The starting design was a 125-residue nanobody against the STAS (sulfate transporter/antisigma-factor antagonist) protein from Methylomonas. Residues are numbered sequentially along each chain, not by an antibody scheme. All structures and binding effects came from computation rather than measurement.

Target: MSFETKIESGILYIKISGRFDFSLHKEFRDASNQFVPDIKKIEVDLSKTDYLDSSALGMLLILRDKAAGNKDAVVIKGATADVKKILQIANFDKLFTVS

Starting design: QVQLVESGGGSVQAGGSLRLSCVASGDTDDGLIFGWFRQAPGKEREGVAALFPALGLAYYADSVKGRFTVSLDNAKNTVYLQMNSLKPEDTALYYCAALRVTFSARRGPAVSRYWGQGTQVTVSA

Predicted complex (target, then binder):
């Protein structure tokens, strides 16, 4: 399991290998706090993620909150077909009415 | 399996307060996301509040922000919705919900959703 971050050219890169669950809460919160005004985009690379759960979904919401609802500010990259399916099934919009 | 039982609904005058309770039992853990939903007659069910207990993270619909608060009592496995400054448009059948999502490379995706039976909230002008 690993959690790697870097900032390059105004983009915060996050790469998660192995388990994406509550055990990463502190690292994820610390990474989300690096989203300051001069960071224009967050890219989350899930290409090596082989497990995720409900806590992972909540952590991704933290990033959306930091982006103030900019739909293109947070990009999920490299997700496998199964990971993409779980993100679709757990559509966050069904938990809230978004106006 | 998770069972959800709501209580605390009733009738109240506009400006009043109610606290809804949702007792969760069965296979509960910090991986469950809890939510409150409501459905007024003739309308689609809508999300009111969500709680990610492990993260201490709560979300609210814009229509209830500042008036409603969601919380969890871990000792009682009970989710609360404190509703203040109630308006007639808050009248609805309120549902407690729980969601568990997992994925593993070995077993694929799994989504479990659980609903309570609902508790009526009626707000008179």
């Amino acid at each position: 399991m690993s959690f790697e971050t870097k900032i390059e050219s105004g983009i915060l890169y996050i790469k998660i290998s192995g388990r994406f669950d509550f055990s990463l809460h502190k690292e994820f919160r610390d990474a989300s706090n690096q989203f300051v005004p001069d960071i224009k985009k967050i890219e989350v690379d899930l290409s090596k993620t082989d497990y995720l759960d409900s806590s992972a979904l909540g952590m991704l919401l933290i990033l959306r909150d930091k982006a103030a609802g900019n739909k293109d500010a947070v990009v999920i990259k490299g997700a496998t077909a199964d990971v993409k399916k779980i993100l679709q099934i757990a559509n966050f919009d069904k938990l809230f009415t978004v106006s | 399996q998770v069972q959800l039982v709501e209580s605390g609904g009733g009738s109240v005058q506009a400006g009043g307060s109610l606290r809804l309770s949702c007792v969760a039992s069965g296979d509960t853990d910090d991986g469950l996301i809890f939510g409150w939903f409501r459905q007024a007659p003739g309308k689609e069910r809508e999300g009111v509040a969500a709680l990610f207990p492990a993260l201490g993270l709560a979300y609210y619909a814009d229509s209830v922000k500042g008036r409603f608060t969601v919380s969890l009592d871990n000792a009682k496995n009970t989710v609360y919705l404190q509703m203040n400054s109630l308006k007639p448009e808050d009248t609805a059948l309120y549902y407690c919900a729980a969601l568990r999502v997992t994925f593993s490379a070995r077993r694929g995706p799994a989504v479990s959703r659980y609903w309570g039976q609902g508790t009526q909230v009626t707000v008179s002008a």

The binder's CDR2 lay against the target helix carrying Gly58, Leu61 and Ile62. CDR3 made backbone hydrogen bonds with target Asp50, Leu52 and Ser54 and extended over the helix bearing Asp82, Ile86 and Ile89. Mutations below always refer to the binder.

In round 1, predicted binding after Tyr59Leu/Pro109Tyr was on par with the starting design, which remained the lead. In CDR2, Leu59 kept contact with target Leu61 but lost the tyrosine's packing on Phe96 and hydrogen bond to Asp65. In CDR3, Tyr109 covered target Asp82, Lys85 and Ile86, as proline had.

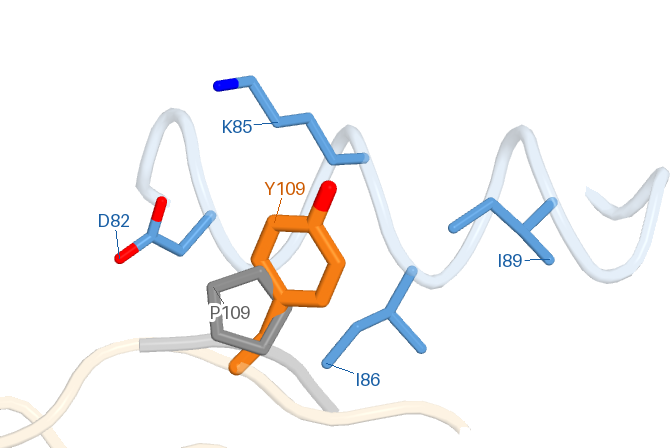
Pro109Tyr beside target Asp82, Lys85 and Ile86, with the old side chain gray, the new one orange and target residues blue. Here and below, any dashes link polar atoms that lie close in one sampled model; the text counts only contacts that most of the models share.

Round 2 introduced Leu55Gln/Leu57Val, and modelled binding deteriorated, with no reliable pose. Binder Leu55 had packed on target Phe22, His25, Gly58 and Met59, and binder Leu57 on Gly58 and Ile62. A polar amide and a shorter side chain may have covered this largely nonpolar patch less well.

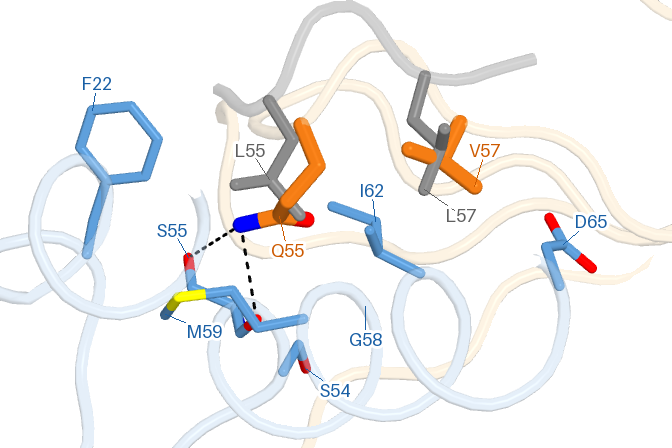
Leu55Gln/Leu57Val near target Phe22, Met59 and Ile62.

For Gly31Gln/Phe52His/Tyr59Leu in round 3, computed affinity was essentially unchanged, and the lead was kept. Gln31 in CDR1 added a hydrogen bond to target Asp53. His52 in CDR2 traded packing on target Leu61 for a hydrogen bond to the Ser54 backbone, while Leu59 lost the bond to Asp65. These gains and losses may have cancelled.

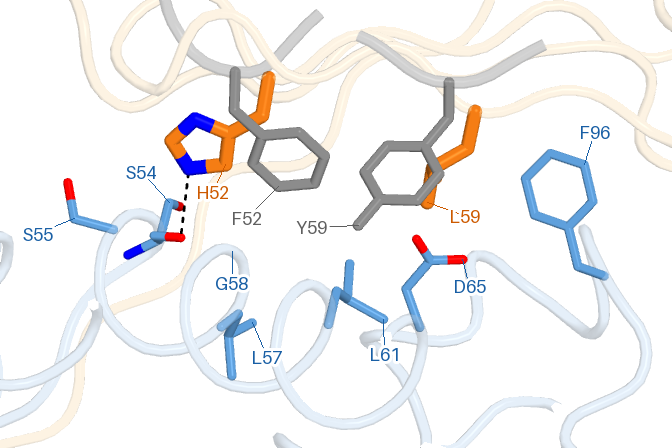
Tyr59Leu and Phe52His near target Ser54, Leu61 and Asp65.

Predicted binding after Leu55Phe/Pro109Asp in round 4 was worse than that of the current lead, and the pose was uncertain. The ring may have been too bulky for the leucine's site by target Phe22 and Met59, and Asp109 could have been repelled by target Asp82.

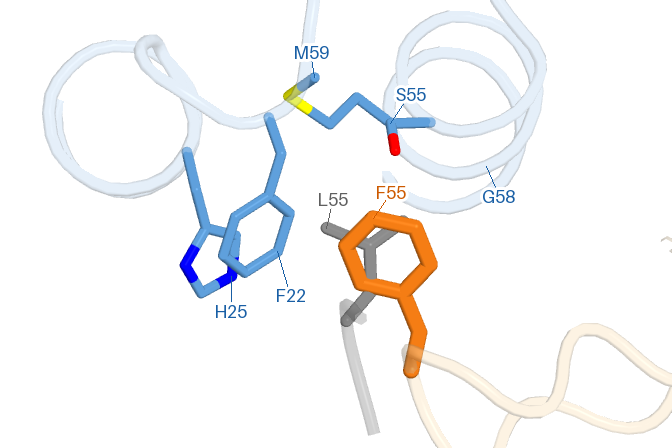
Leu55Phe near target Phe22, His25 and Met59.

With Leu55Phe/Thr102Trp/Phe103Glu in round 5, modelled binding deteriorated sharply, leaving no dependable placement. In CDR3, Thr102 had only grazed the target, but Phe103 had packed between its Asp50–Leu52 segment and Asp82, Val83 and Ile86. Glutamate plausibly suited this hydrophobic, acid-flanked site poorly, although the two bulky substitutions could also have contributed.

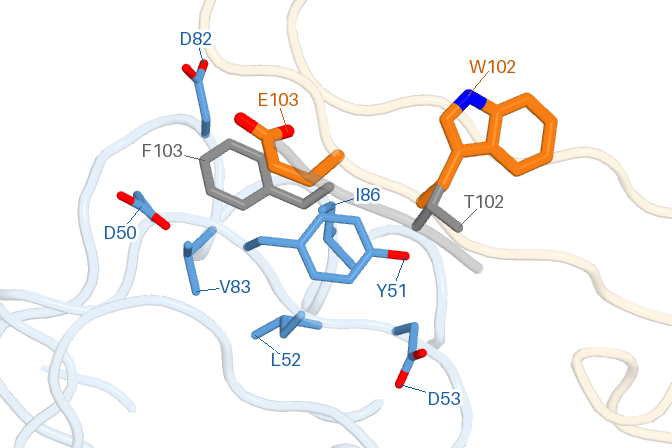
Phe103Glu and Thr102Trp near target Asp50, Tyr51 and Asp82.

Round 6 tested Thr102Ile/Pro109Tyr, which improved computed affinity and became the current lead. Ile102 packed on target Tyr51, Tyr109 kept the proline's partners, and binder Phe52 gained contact with target Leu57. Nonpolar contact with the Tyr51 ring was a plausible source of the gain, but neither mutation was tested alone.

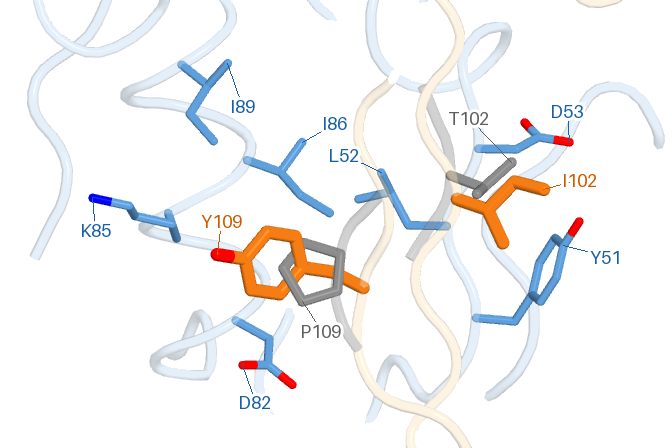
Pro109Tyr and Thr102Ile near target Tyr51, Lys85 and Ile86.

Predicted binding after Phe52His/Leu55Phe/Val111Leu in round 7 was far worse, and no pose could be trusted. Binder Phe52 had lain on target Leu57, Gly58 and Leu61, and Val111 in CDR3 on Ile89. Since His52 had been tolerated in round 3, suspicion fell more on the recurring Phe55, though it was not isolated.

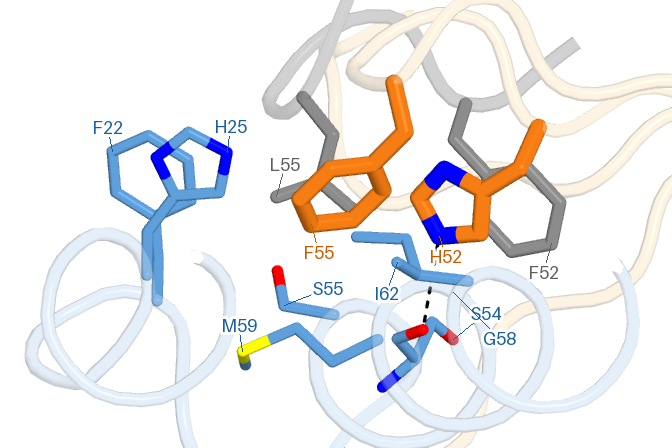
Leu55Phe and Phe52His near target Phe22, Gly58 and Met59.

Round 8 combined Gly31Ser/Phe103Lys/Gly108Glu, and modelled binding fell steeply, without a credible pose. Gly31 had bonded to target Ser54 through its backbone, and Gly108 in CDR3 had brushed Asp82. Lysine reversed the charge tried at binder position 103 in round 5, suggesting that loss of the ring mattered more than the sign of the charge.

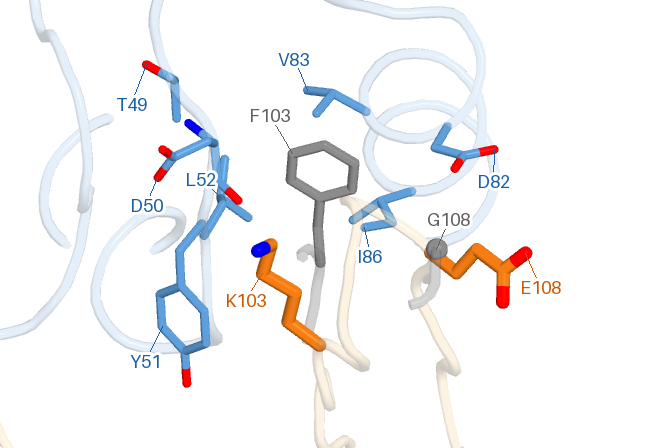
Phe103Lys and Gly108Glu, laid onto the earlier design's pose, near target Leu52, Asp82 and Val83.

For Ser104Trp/Gly108Ser in round 9, computed affinity declined greatly and the binder could not be placed reliably. Ser104 in CDR3 had made only marginal contact with target Asp50 and Tyr51, so lost contacts did not explain the result. Tryptophan's bulk or the loss of glycine's flexibility may have disturbed the loop.

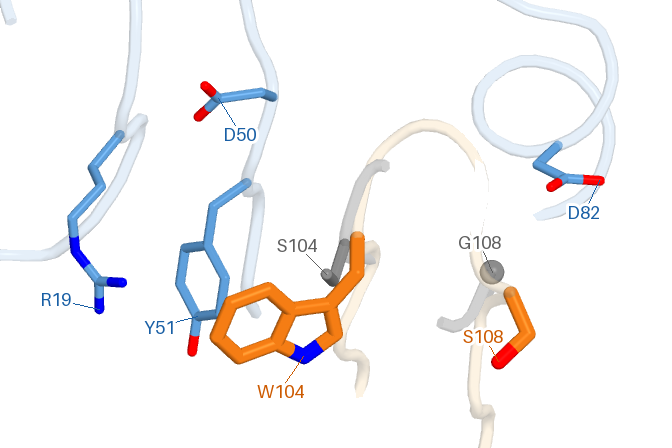
Ser104Trp/Gly108Ser near target Asp50, Tyr51 and Asp82.

Predicted binding after Ile33Ser/Ser104Arg in round 10 was better, and this variant became the current lead. Ser33 in CDR1 gave up the isoleucine's contact with target Ser54, while Arg104 packed on Tyr51, as a long, flat-tipped side chain can against an aromatic ring. Binder Lys65 also gained a salt bridge to target Asp65, so the benefit need not have been local.

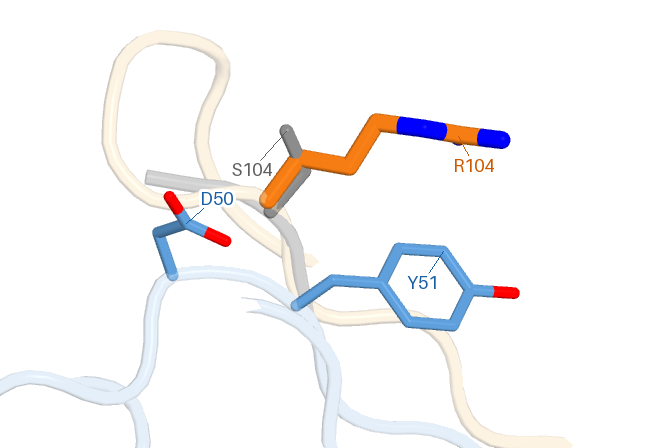
Ser104Arg beside target Asp50 and Tyr51.

With Leu55Ile/Leu57Lys in round 11, modelled binding deteriorated markedly. Ile55 kept most of the leucine's contacts, but Lys57 left target Gly58 and Ile62 and only skimmed Asp65. The Lys65 salt bridge also disappeared. Lost nonpolar packing at binder position 57 was a likely cause.

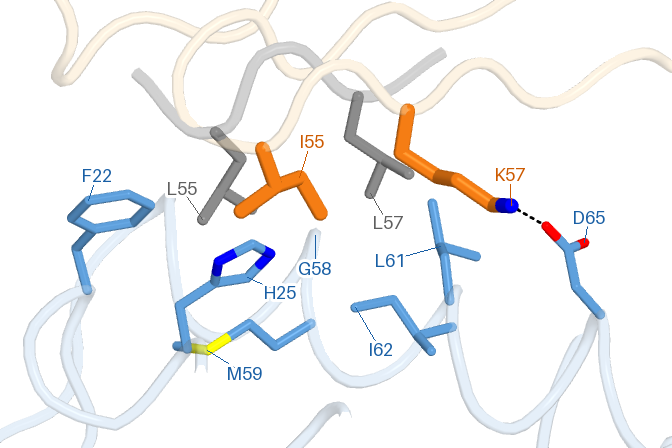
Leu55Ile/Leu57Lys near target Gly58, Ile62 and Asp65.

Round 12 tested Val101Asn/Arg113Trp, with a large decline in computed affinity and no well-defined pose. In CDR3, Val101 had packed on target Asp53 and Ile86, and Arg113 had hydrogen-bonded to Asn91. Placing a polar group against Ile86 or removing that bond could each have been costly.

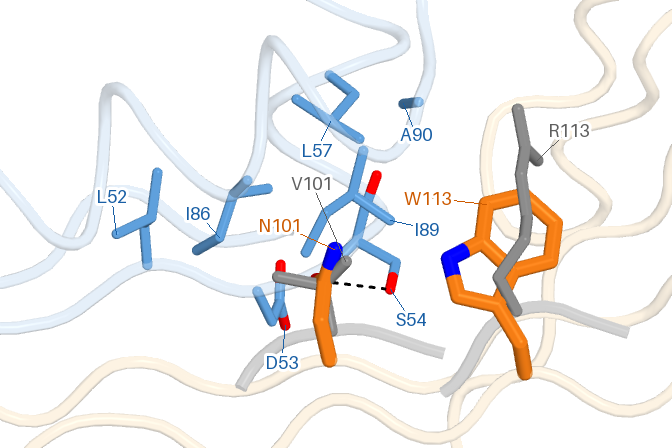
Val101Asn/Arg113Trp near target Asp53, Ile86 and Ile89.

Predicted binding after Leu55Ile/Leu57Lys/Tyr59Leu in round 13 was worse than that of the current lead. Ile55 lost target His25 and Ser55, Lys57 retained only Ile62, and Leu59 lost Arg64. The drop was smaller than in round 11, suggesting that Tyr59Leu partly compensated in this background.

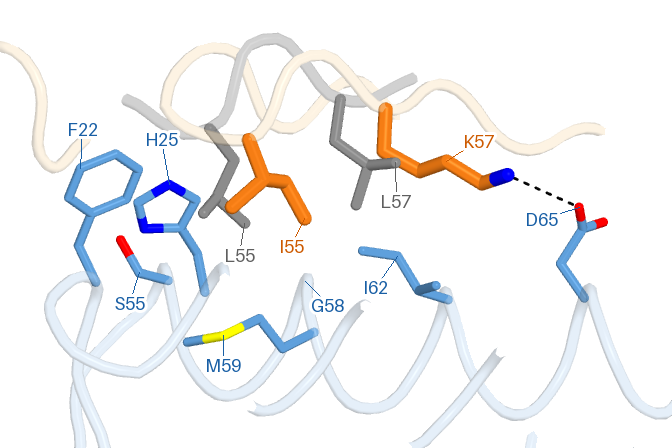
Leu55Ile and Leu57Lys near target Phe22, Met59 and Ile62.

With Gly31Tyr/Leu55Ile/Tyr59Leu in round 14, modelled binding improved, giving a new lead with a shifted pose. Ile55 moved from the target's Phe22 patch to Leu61, Ile62 and Asp65, and Leu59 moved to Asn91 and Leu95. Tyr31 lost the backbone bond to target Ser54 and made little contact, while binder Leu32 and Phe52 both reached target Phe92. The gain may have reflected this hydrophobic repacking as a whole.

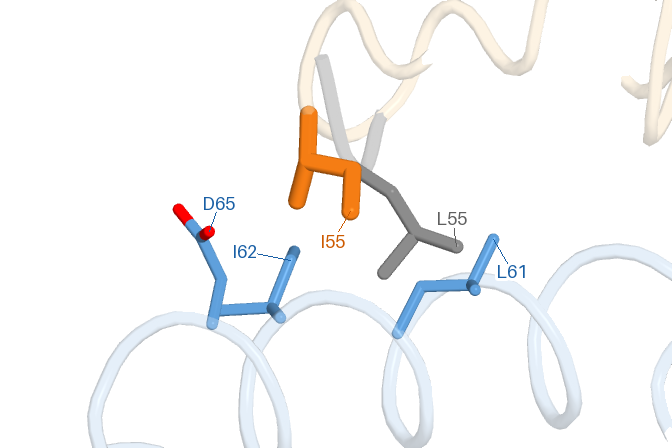
Leu55Ile near target Leu61, Ile62 and Asp65, with the old binder laid onto the new pose.

For Val101Leu/Phe103Trp in round 15, computed affinity showed no real departure from the current lead, which was retained. Leu101 kept its backbone bonds to target Ser54 but lost packing on Ser54 and Ile86. Trp103 preserved the phenylalanine's contacts and added target Thr49, indicating room for a larger ring.

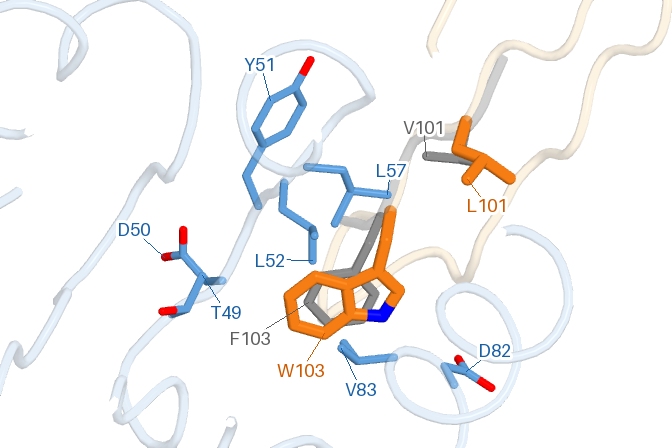
Phe103Trp and Val101Leu near target Thr49, Leu52 and Val83.

Predicted binding after Leu57Ile/Ile102Val in round 16 was on par with the current lead, and neither mutation was carried forward. Ile57 still packed on target Leu95 and Val102 on Tyr51, consistent with both sites accepting similar branched, nonpolar side chains.

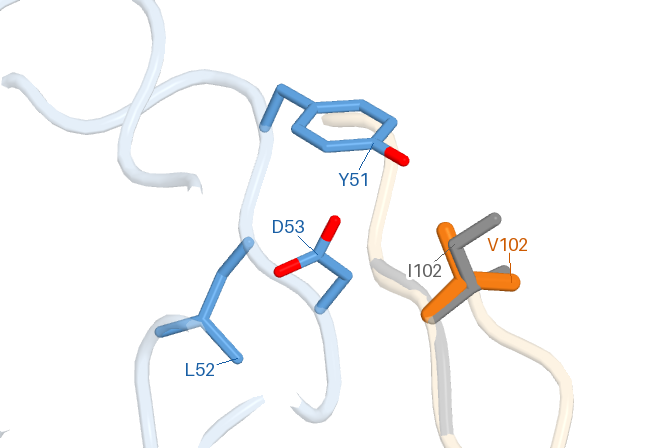
Ile102Val beside target Tyr51, Leu52 and Asp53.

With Phe103Tyr/Val111Ile in round 17, modelled binding held steady and the lead stood. Tyr103 reproduced the phenylalanine's contacts, with no new bond from its hydroxyl. Ile111 touched target Ile86 as well as Ile89, without evident benefit.

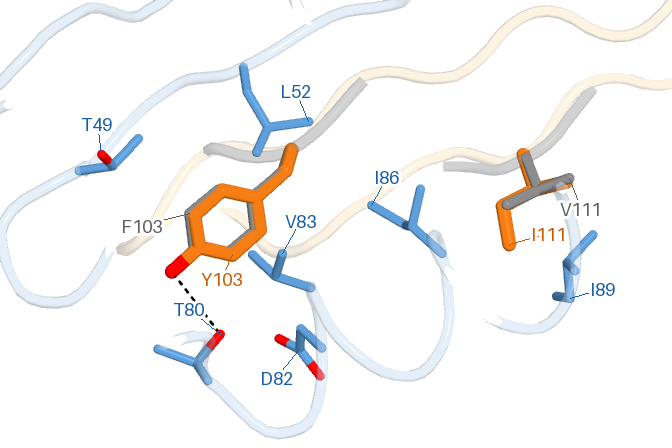
Phe103Tyr/Val111Ile near target Val83, Ile86 and Ile89.

The best design was that of round 14, carrying Gly31Tyr/Ile33Ser/Leu55Ile/Tyr59Leu/Thr102Ile/Ser104Arg/Pro109Tyr. It was predicted to bind far better than the start, with a confidently modelled interface.

Final design: QVQLVESGGGSVQAGGSLRLSCVASGDTDDYLSFGWFRQAPGKEREGVAALFPAIGLALYADSVKGRFTVSLDNAKNTVYLQMNSLKPEDTALYYCAALRVIFRARRGYAVSRYWGQGTQVTVSA

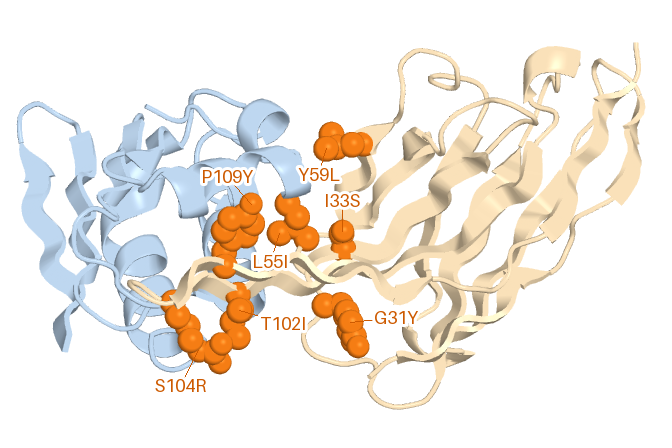
The final complex, with the target pale blue, the binder pale orange and side chains that differ from the start as orange spheres.

Overall, the predictions favored a CDR3 whose backbone bonded to target Asp50, Leu52 and Ser54, with an aromatic residue at binder position 103 against target Leu52 and Val83. They favored Ile or Val at binder position 102 and Arg at 104 against target Tyr51, and aliphatic residues at 101 and 111 near target Ile86 and Ile89. Binder position 109 accepted Pro or Tyr. The preferred CDR2 was nonpolar, with Phe52, Ile55, Leu or Ile at 57, and Leu59 covering target Leu61, Ile62, Phe92 and Leu95.

The predictions disfavored variants with a charge at binder position 57 or 103, Gln or Phe at 55, Asn at 101, Asp at 109, Trp at 102, 104 or 113, or a replacement for Gly108. Each was tested alongside other mutations, so these cautions remained inferences.